# Shaping a nanobody interface against a bacterial toxin

The target is a small bacterial toxin. Its binding site combines a beta strand and the loop leading into it, a neighbouring hydrophobic patch, and a helical stretch near the C-terminus. None of the binders here has been made or assayed, and all structures and binding effects are computed.

Target sequence: MYLAIKFSKSAFKHGITEADIRMAFDNVLYDERLDDSDGEEYINARFLLIGFDRNANLLEILYNIIDENTIKVFHAMKCRNIYLPRIKYKEN

Starting nanobody (VHH): QVQLVESGGGLVQPGGSLRLSCAASGFTFSSYNMNWYRQVPGQGLEWVTSILNNGAEGYADSVKGRFTVSRDNPKSTVSLQMNSLKPEDTGVYYCMASYPRRRYDYHWGQGTQVTVSS

The two are predicted to dock like this:
């Protein structure tokens, strides 16, 4: 998951920098496959990551897995409250 | 056994102040990021502030300038100073400890009630 990170232009539309996105991958609270189809291949599957940027802001990040060593981030912004229950109610 | 115990909640008038405290045990406190969340009636769970193990502090926009987070690693405590309180700050405040780079390694306290009302 963490060998190479690529970025679409859309990853930056909310003003989150590449450095802060990389920091969030190093300070992960939660990640999850956003699966709207059972049994679908991993190609273009969307994954949600919630993590901290360099200023301790909580970020939501969406990415695809491109291959076994590469992901592509296509969305990043300050984390919306709708995702927070996933952190509190997930079993450890 | 990991334990987080919040204290300092109560009833306060709008414009008032409260200081919350969270006492931690059962883990290496200085290695963890410390977080405050609140459960707001009718709104659900909301991130309030975090203080990372490297000292970085982050705040939700709704509390910036009014709330200050701090940690005391020797005493294994994190504190939240809440000033200029508003009715919308009413909720149950939870302390949460999270470990960097290890997803799902986080622990929640039981919560402390804050009520801001005339």
């Amino acid at each position: 998951m963490y060998l190479a990170i690529k970025f679409s232009k859309s990853a930056f539309k909310h003003g989150i920098t590449e450095a802060d996105i990389r920091m969030a991958f190093d300070n992960v609270l939660y990640d999850e496959r956003l699966d709207d189809s059972d049994g679908e291949e991993y190609i273009n599957a969307r994954f949600l990551l919630i993590g901290f940027d360099r200023n301790a802001n909580l970020l939501e990040i969406l990415y695809n897995i491109i291959d076994e060593n590469t992901i592509k981030v296509f969305h990043a912004m300050k984390c919306r409250n709708i995702y927070l229950p996933r952190i509190k109610y997930k079993e450890n | 056994q990991v334990q987080l115990v919040e204290s300092g909640g109560g009833l306060v008038q709008p414009g008032g102040s409260l200081r919350l405290s969270c006492a931690a045990s059962g883990f290496t406190f200085s290695s963890y990021n410390m977080n405050w969340y609140r459960q707001v009636p009718g709104q659900g769970l909301e991130w309030v502030t975090s203080i990372l193990n490297n000292g970085a502090e982050g705040y939700a926009d709704s509390v910036k300038g009014r709330f200050t987070v701090s940690r005391d690693n020797p005493k294994s405590t994190v504190s939240l100073q809440m000033n200029s309180l508003k009715p919308e700050d009413t909720g149950v405040y939870y302390c949460m400890a999270s470990y960097p780079r290890r997803r799902y390694d986080y622990h929640w306290g039981q919560g402390t009630q804050v009520t801001v009302s005339s």

Residues are numbered sequentially along each chain, not by an antibody convention. At the start, the binder's CDR3 reaches target D26, Y30, D31 and I87, while CDR2 covers target F52. Framework residues Y37, L45, Y94 and W108 lie against the target helix bearing L84, I87 and K88. Every change is in the binder, and each mutant is compared with the parent, meaning the best design so far.

## The CDR3 and CDR2 loops

The first mutant is P100Y/R103N, in CDR3. Binder P100 only grazes target D26 and N27, while R103 lies against target D31 and forms a salt bridge with it. Predicted binding is essentially unchanged, and the parent is retained. Y100 remains peripheral, and N103 just reaches target V28 and L29. Binder R101 also loses its salt bridge to target D26, but R102 settles against target V28, which may partly compensate.

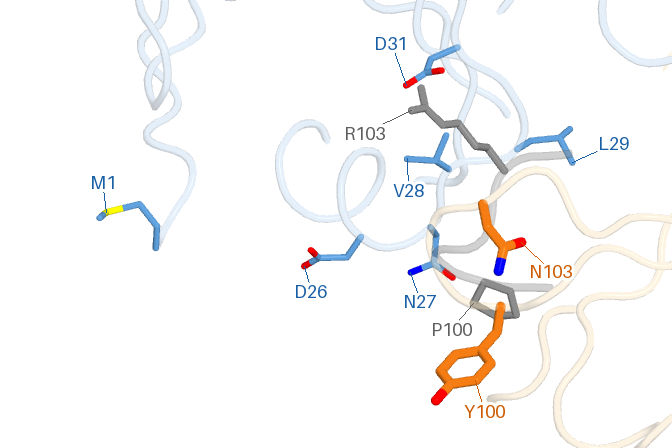
P100Y/R103N near target D26, N27, V28, L29 and D31, with old side chains in gray, new ones in orange and target residues in blue. In every panel, a dashed line is a polar contact in that particular model; the description keeps to bonds found in a majority of the models.

A56R changes a CDR2 alanine that lightly touches target R54 and the target's own A56. Predicted affinity is lower. The mutant has no reliably modelled pose, so the cause is uncertain, though a long, positive side chain may be unwelcome beside target R54.

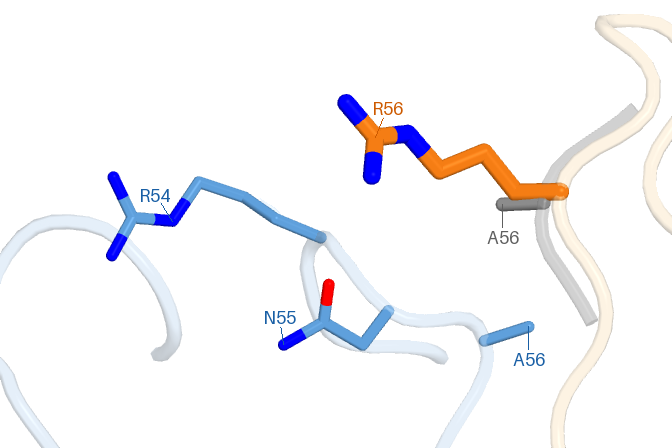
Binder change A56R beside target R54, N55 and A56.

S50L/Y106F alters both loops. Binder S50 rests on target F52, and Y106 lies against target I87 and hydrogen bonds to its backbone. The pair is predicted to diminish binding greatly, and no dependable pose emerges. Leucine may crowd target F52, and phenylalanine lacks tyrosine's hydrogen-bonding hydroxyl, but the two effects cannot be separated.

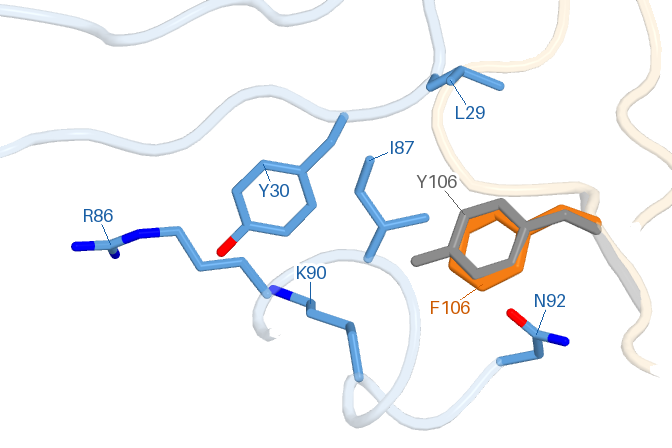
Y106F laid onto the parent's pose, near target L29, Y30, R86 and I87.

Y104R replaces a CDR3 tyrosine that contacts target Y30 and K90 and hydrogen bonds to both the backbone and side chain of target D31. Predicted affinity is higher, and this mutant becomes the parent. R104 keeps the contact with Y30 and the bond to the D31 backbone, and adds a main-chain hydrogen bond with target L29. Closer pairing with the target strand probably helps. Elsewhere, binder Q39 gains a hydrogen bond to target Y89, while binder E46 leaves target N81 and R101 loses its salt bridge to target D26.

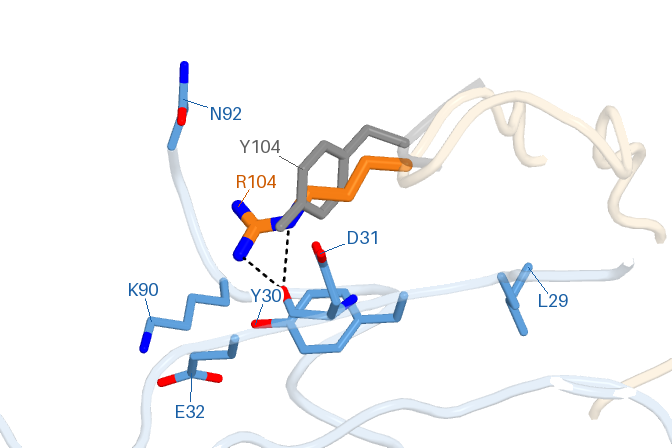
Y104R alongside target L29, Y30, D31, E32 and K90.

## Around target I87 and F52

Y106V puts a short, branched side chain in place of the tyrosine, which now touches both target L29 and I87 and hydrogen bonds to the I87 backbone. Predicted binding is sharply reduced. Valine hardly reaches I87, and the binder shifts, with its L52 moving from target A56 toward N27 and L29. The tyrosine appears to span a gap between strand and helix that valine cannot fill.

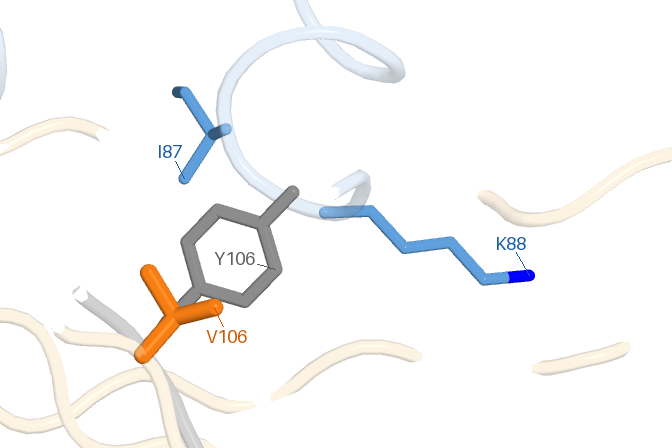
Y106V near target I87 and K88, with the parent laid onto the mutant's pose.

A56F/P100Y introduces two aromatic rings. In the parent, binder A56 skims target R54 and A56, and P100 rests against target N27. The combination is expected to reduce affinity substantially. F56 meets target F52 and A56, and Y100 meets target V28, but the pose moves. Hydrogen bonds to target N27 and Y89 disappear, as does the contact of binder L45 with target L84. The added bulk seems to gain local packing at the expense of the overall fit, though neither change is isolated.

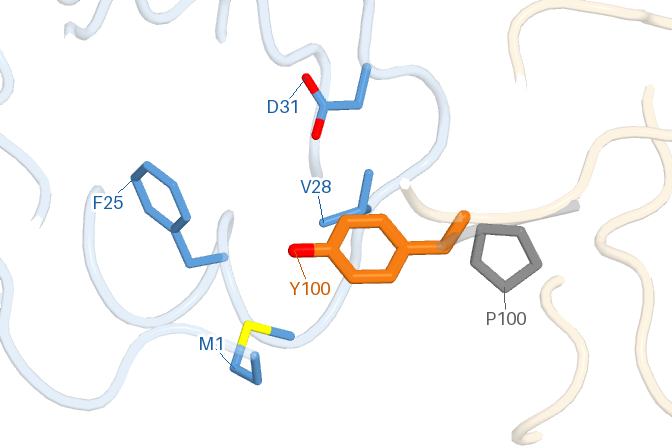
P100Y near target F25, V28 and D31, with the parent superimposed on the mutant's pose.

Y106G removes the side chain that lies between target L29 and I87. Predicted affinity is far lower. Glycine makes no lasting contact, binder Y37 and L45 come away from target L84, and R104 loses its main-chain bond with target L29. These wider losses suggest that the tyrosine helps seat both the framework and CDR3.

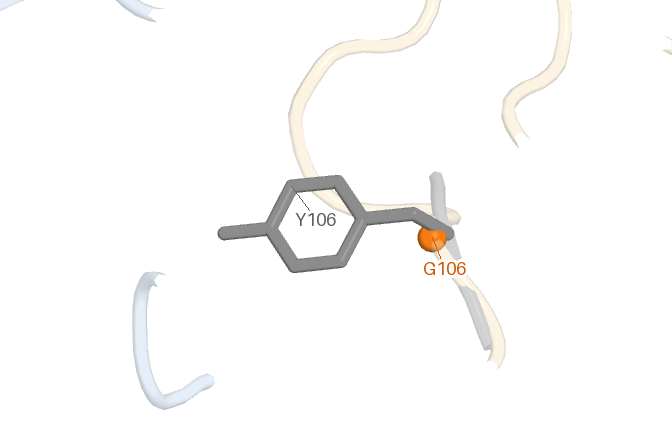
Y106G with the parent laid onto the mutant's pose and no target residue near enough to draw.

In L52R/R104I, the binder's leucine had covered target F52 and A56, while its arginine had contacted target Y30 and the backbones of L29 and D31. A large fall in affinity is predicted, and the mutant cannot be placed with confidence. A charge on the hydrophobic patch could be responsible, as could a beta-branched residue that disturbs CDR3.

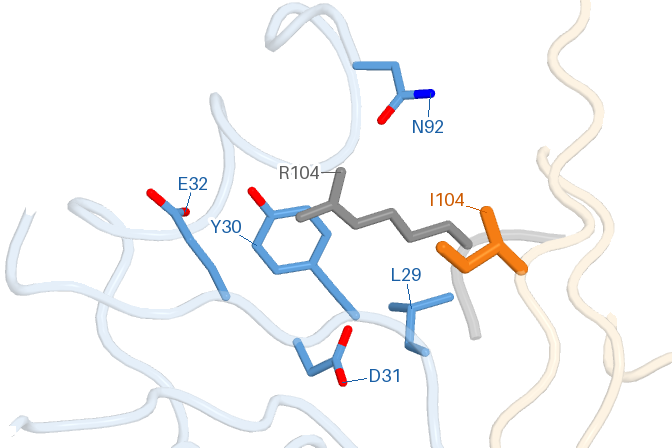
R104I laid onto the parent's pose, beside target L29, Y30, D31 and E32.

G58R adds a long, positive side chain where a CDR2 glycine brushes target N55 and A56. The change is predicted to diminish binding severely. There is no trustworthy pose to show why, but the target loop may pass too close to leave room for arginine.

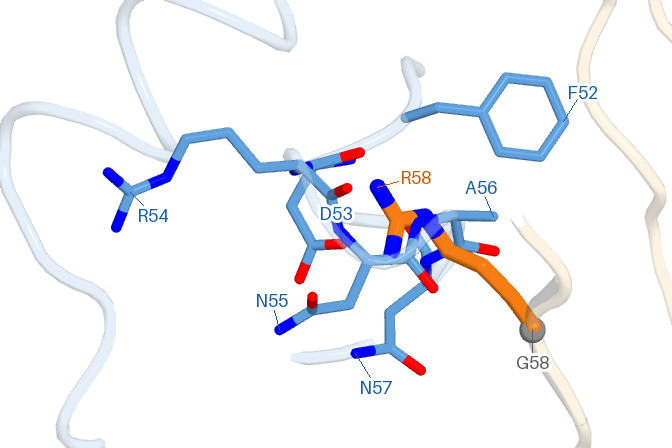
G58R placed on the parent's pose, beside target residues F52 through N57.

Y106S keeps a hydroxyl but removes the ring that touches target L29 and I87. Predicted binding is greatly reduced. The pose shifts and serine only grazes target E91, while binder Y37 and L45 leave target L84 and M96 leaves target L29. As with valine and glycine, the likely problem is the loss of the ring's reach and packing surface.

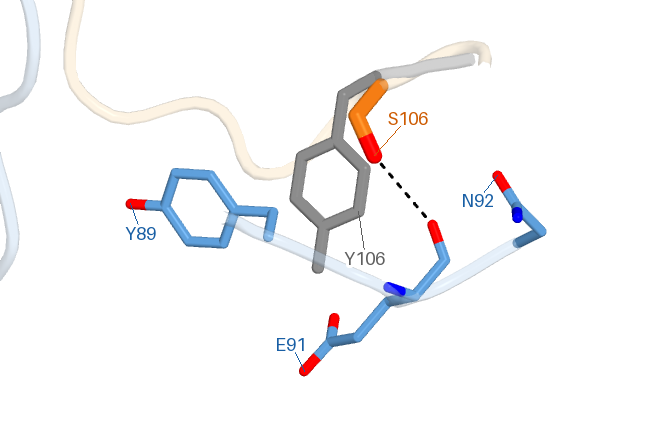
Y106S near target Y89, E91 and N92, with the parent laid onto the mutant's pose.

S50R/P100G enlarges the serine that sits against target F52 and removes the proline ring that contacts target N27. Predicted affinity is much lower, and the binding geometry is unresolved. Both mutants that enlarge binder position 50 fare badly, which hints at limited room there, although each carries a second change.

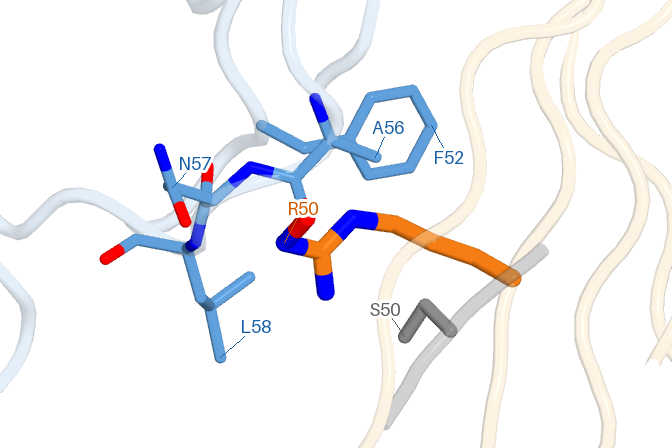
S50R with target F52, A56, N57 and L58.

G58E places a negative side chain at the glycine that skims target N55 and A56. This is expected to reduce affinity greatly, and it yields no reliable pose. Because opposite charges give similar results, the likelier cause is size, or a backbone shape that favors glycine.

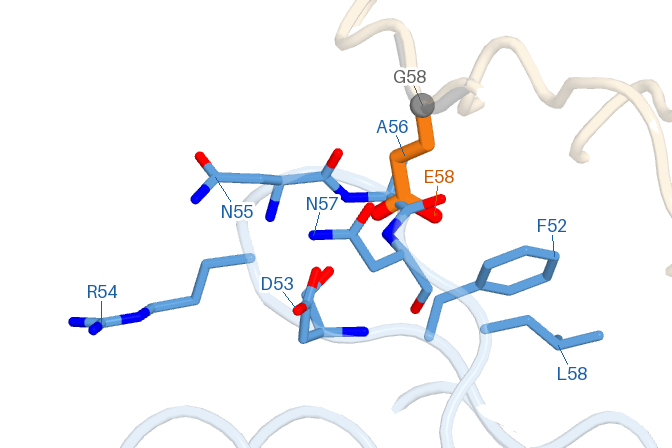
G58E laid onto the parent's pose, next to target residues F52 through L58.

## The target strand and its surroundings

P100G alone replaces the CDR3 proline resting on target N27. The change is predicted to boost binding and is carried forward with Y104R. G100 forms a main-chain hydrogen bond with target V28, and binder W108 gains a bond to the backbone of target I87. Unlike proline, glycine has an amide hydrogen and a flexible backbone, either of which could help it pair with the target. The result also points to S50R as the harmful change in S50R/P100G.

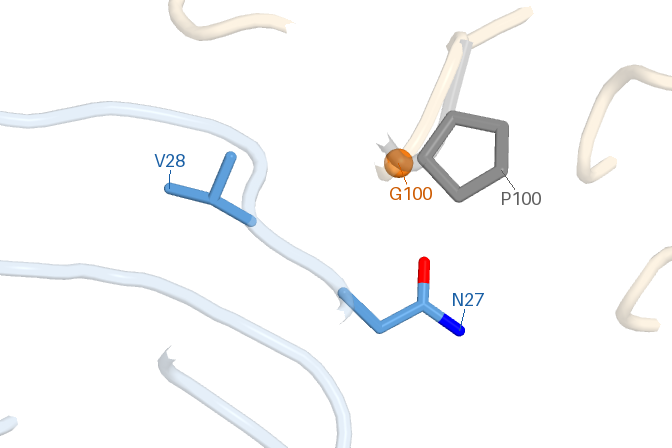
P100G beside target N27 and V28.

L52F/Y106H changes the leucine that covers target F52 and A56, along with the tyrosine that spans target L29 and I87. Predicted binding is much reduced, with no convincing placement of the binder. Histidine's shorter reach would fit the other results at position 106, but the bulkier ring at binder position 52 may also contribute.

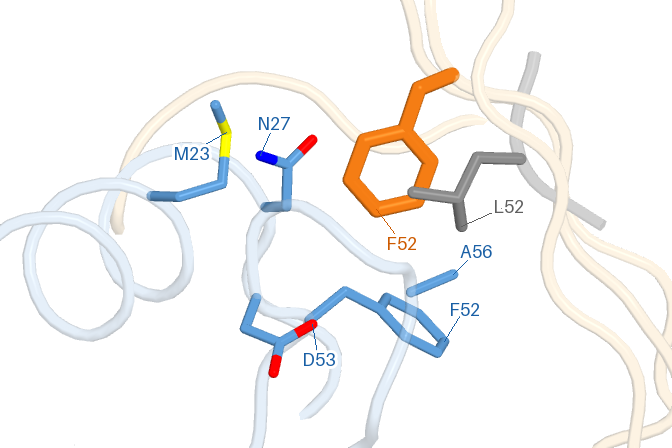
Binder change L52F among target M23, N27, F52, D53 and A56.

N35S/R103L pairs changes in CDR1 and CDR3. Binder N35 has only a glancing contact with target F52, while R103 lies against target V28 and D31 and forms a salt bridge with the latter. The pair is expected to enhance affinity, and both changes join the parent. S35 remains marginal, whereas L103 gives up the salt bridge and nestles against target V28, Y30 and D31. Binder W47 also gains contact with target N57, and Y106 hydrogen bonds to target N92. Broader nonpolar packing on the strand is a plausible reason, but a contribution from N35S cannot be excluded.

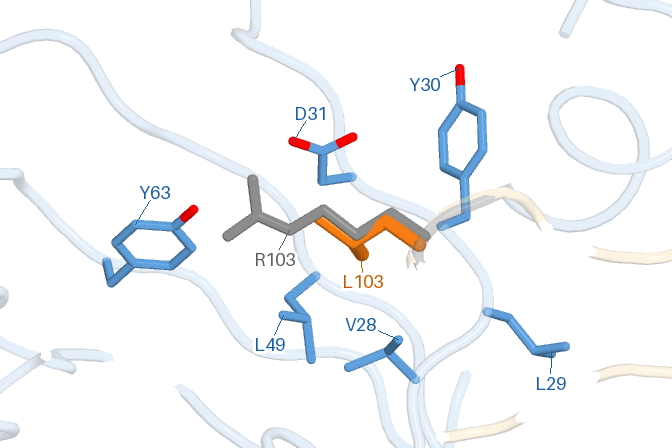
R103L with target V28, L29, Y30, D31, L49 and Y63.

D105G removes a CDR3 aspartate that scarcely touches target L29. Predicted affinity drops steeply. Glycine has no persistent target contact, and neighbouring R104 loses the salt bridge to target D31 that it makes in the current parent. The aspartate may help hold the loop in shape, a role its own contacts would not reveal.

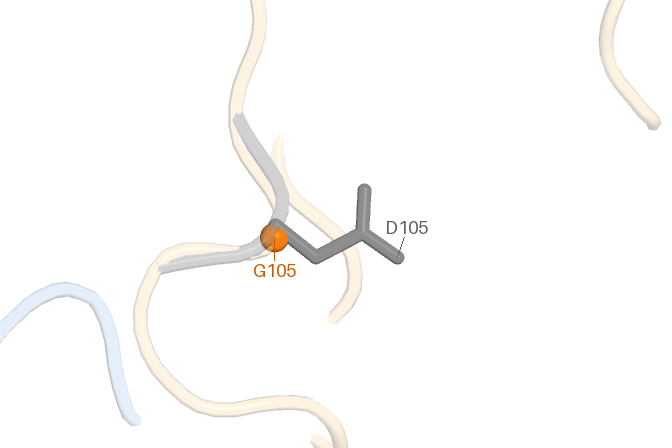
D105G, with no target residue near enough to draw.

E57M exchanges a CDR2 glutamate at the fringe of target N55 and A56 for an uncharged side chain. Predicted binding is about the same, so the change is not kept. Methionine touches the same residues just as lightly, suggesting that the charge matters little. The hydrogen bonds from binder Q39 to target Y89 and from Y106 to target N92 disappear without evident cost.

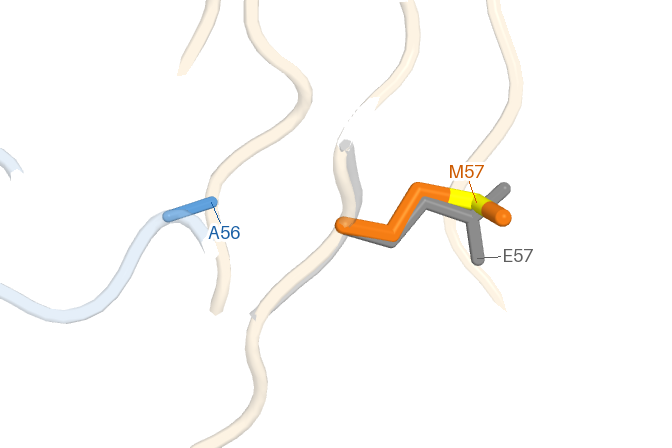
E57M beside target A56.

R104V replaces the arginine that lies on target Y30, bonds to the backbones of target L29 and D31, and pairs with the charge of D31. The change is predicted to diminish binding strongly. Valine contacts target V28 and L29 but makes none of those polar bonds, and binder L103 comes away from target V28 and Y30. A beta-branched hydrophobic residue probably misaligns the loop with the strand, which would also fit the result for L52R/R104I.

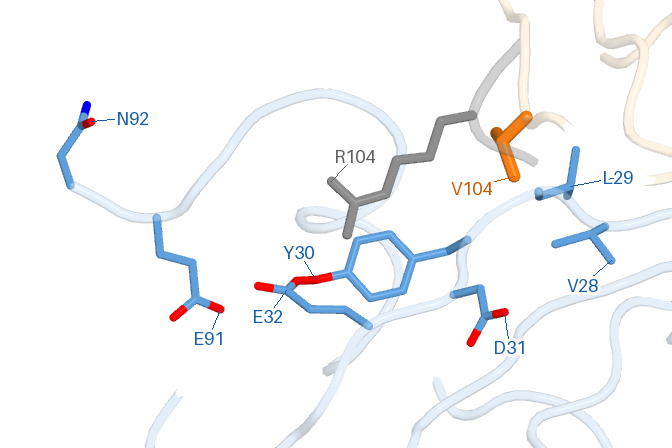
R104V with target V28, L29, Y30, D31 and E32.

## The whole interface

The best design overall is N35S/P100G/R103L/Y104R. Its predicted affinity is far higher than that of the starting nanobody, and its interface is modelled with confidence.

Final sequence: QVQLVESGGGLVQPGGSLRLSCAASGFTFSSYNMSWYRQVPGQGLEWVTSILNNGAEGYADSVKGRFTVSRDNPKSTVSLQMNSLKPEDTGVYYCMASYGRRLRDYHWGQGTQVTVSS

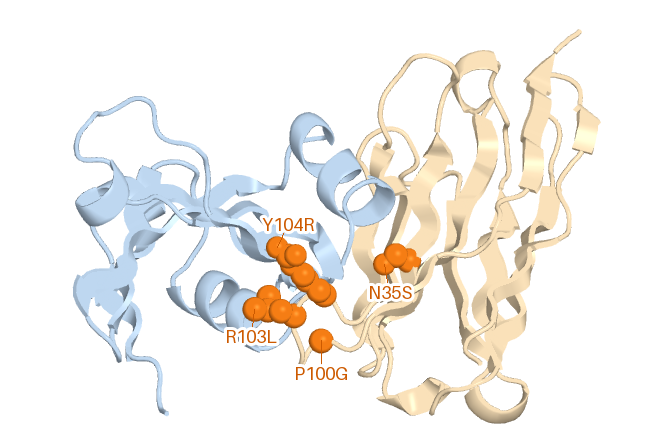
The final complex, with the target in pale blue, the binder in pale orange and side chains that differ from the start as orange spheres.

The predictions favor a CDR3 that pairs its backbone with target V28 and L29. Glycine suits binder position 100, and arginine suits 104, where it covers target Y30 and can reach the charge of D31. Leucine fits at 103, at least together with S35. Binder Y106 links the target's strand to its helix, which the framework also contacts through Y37, L45, Y94 and W108. Around target F52, the favored CDR2 keeps a small S50, an aliphatic L52, and alanine and glycine at 56 and 58, while 57 tolerates methionine.

The same predictions argue against shrinking binder Y106, placing a beta-branched hydrophobic residue at 104, or adding bulky or charged side chains at 56, 58 and probably 50. They also favor keeping D105, which, like G58, appears to matter despite hardly touching the target.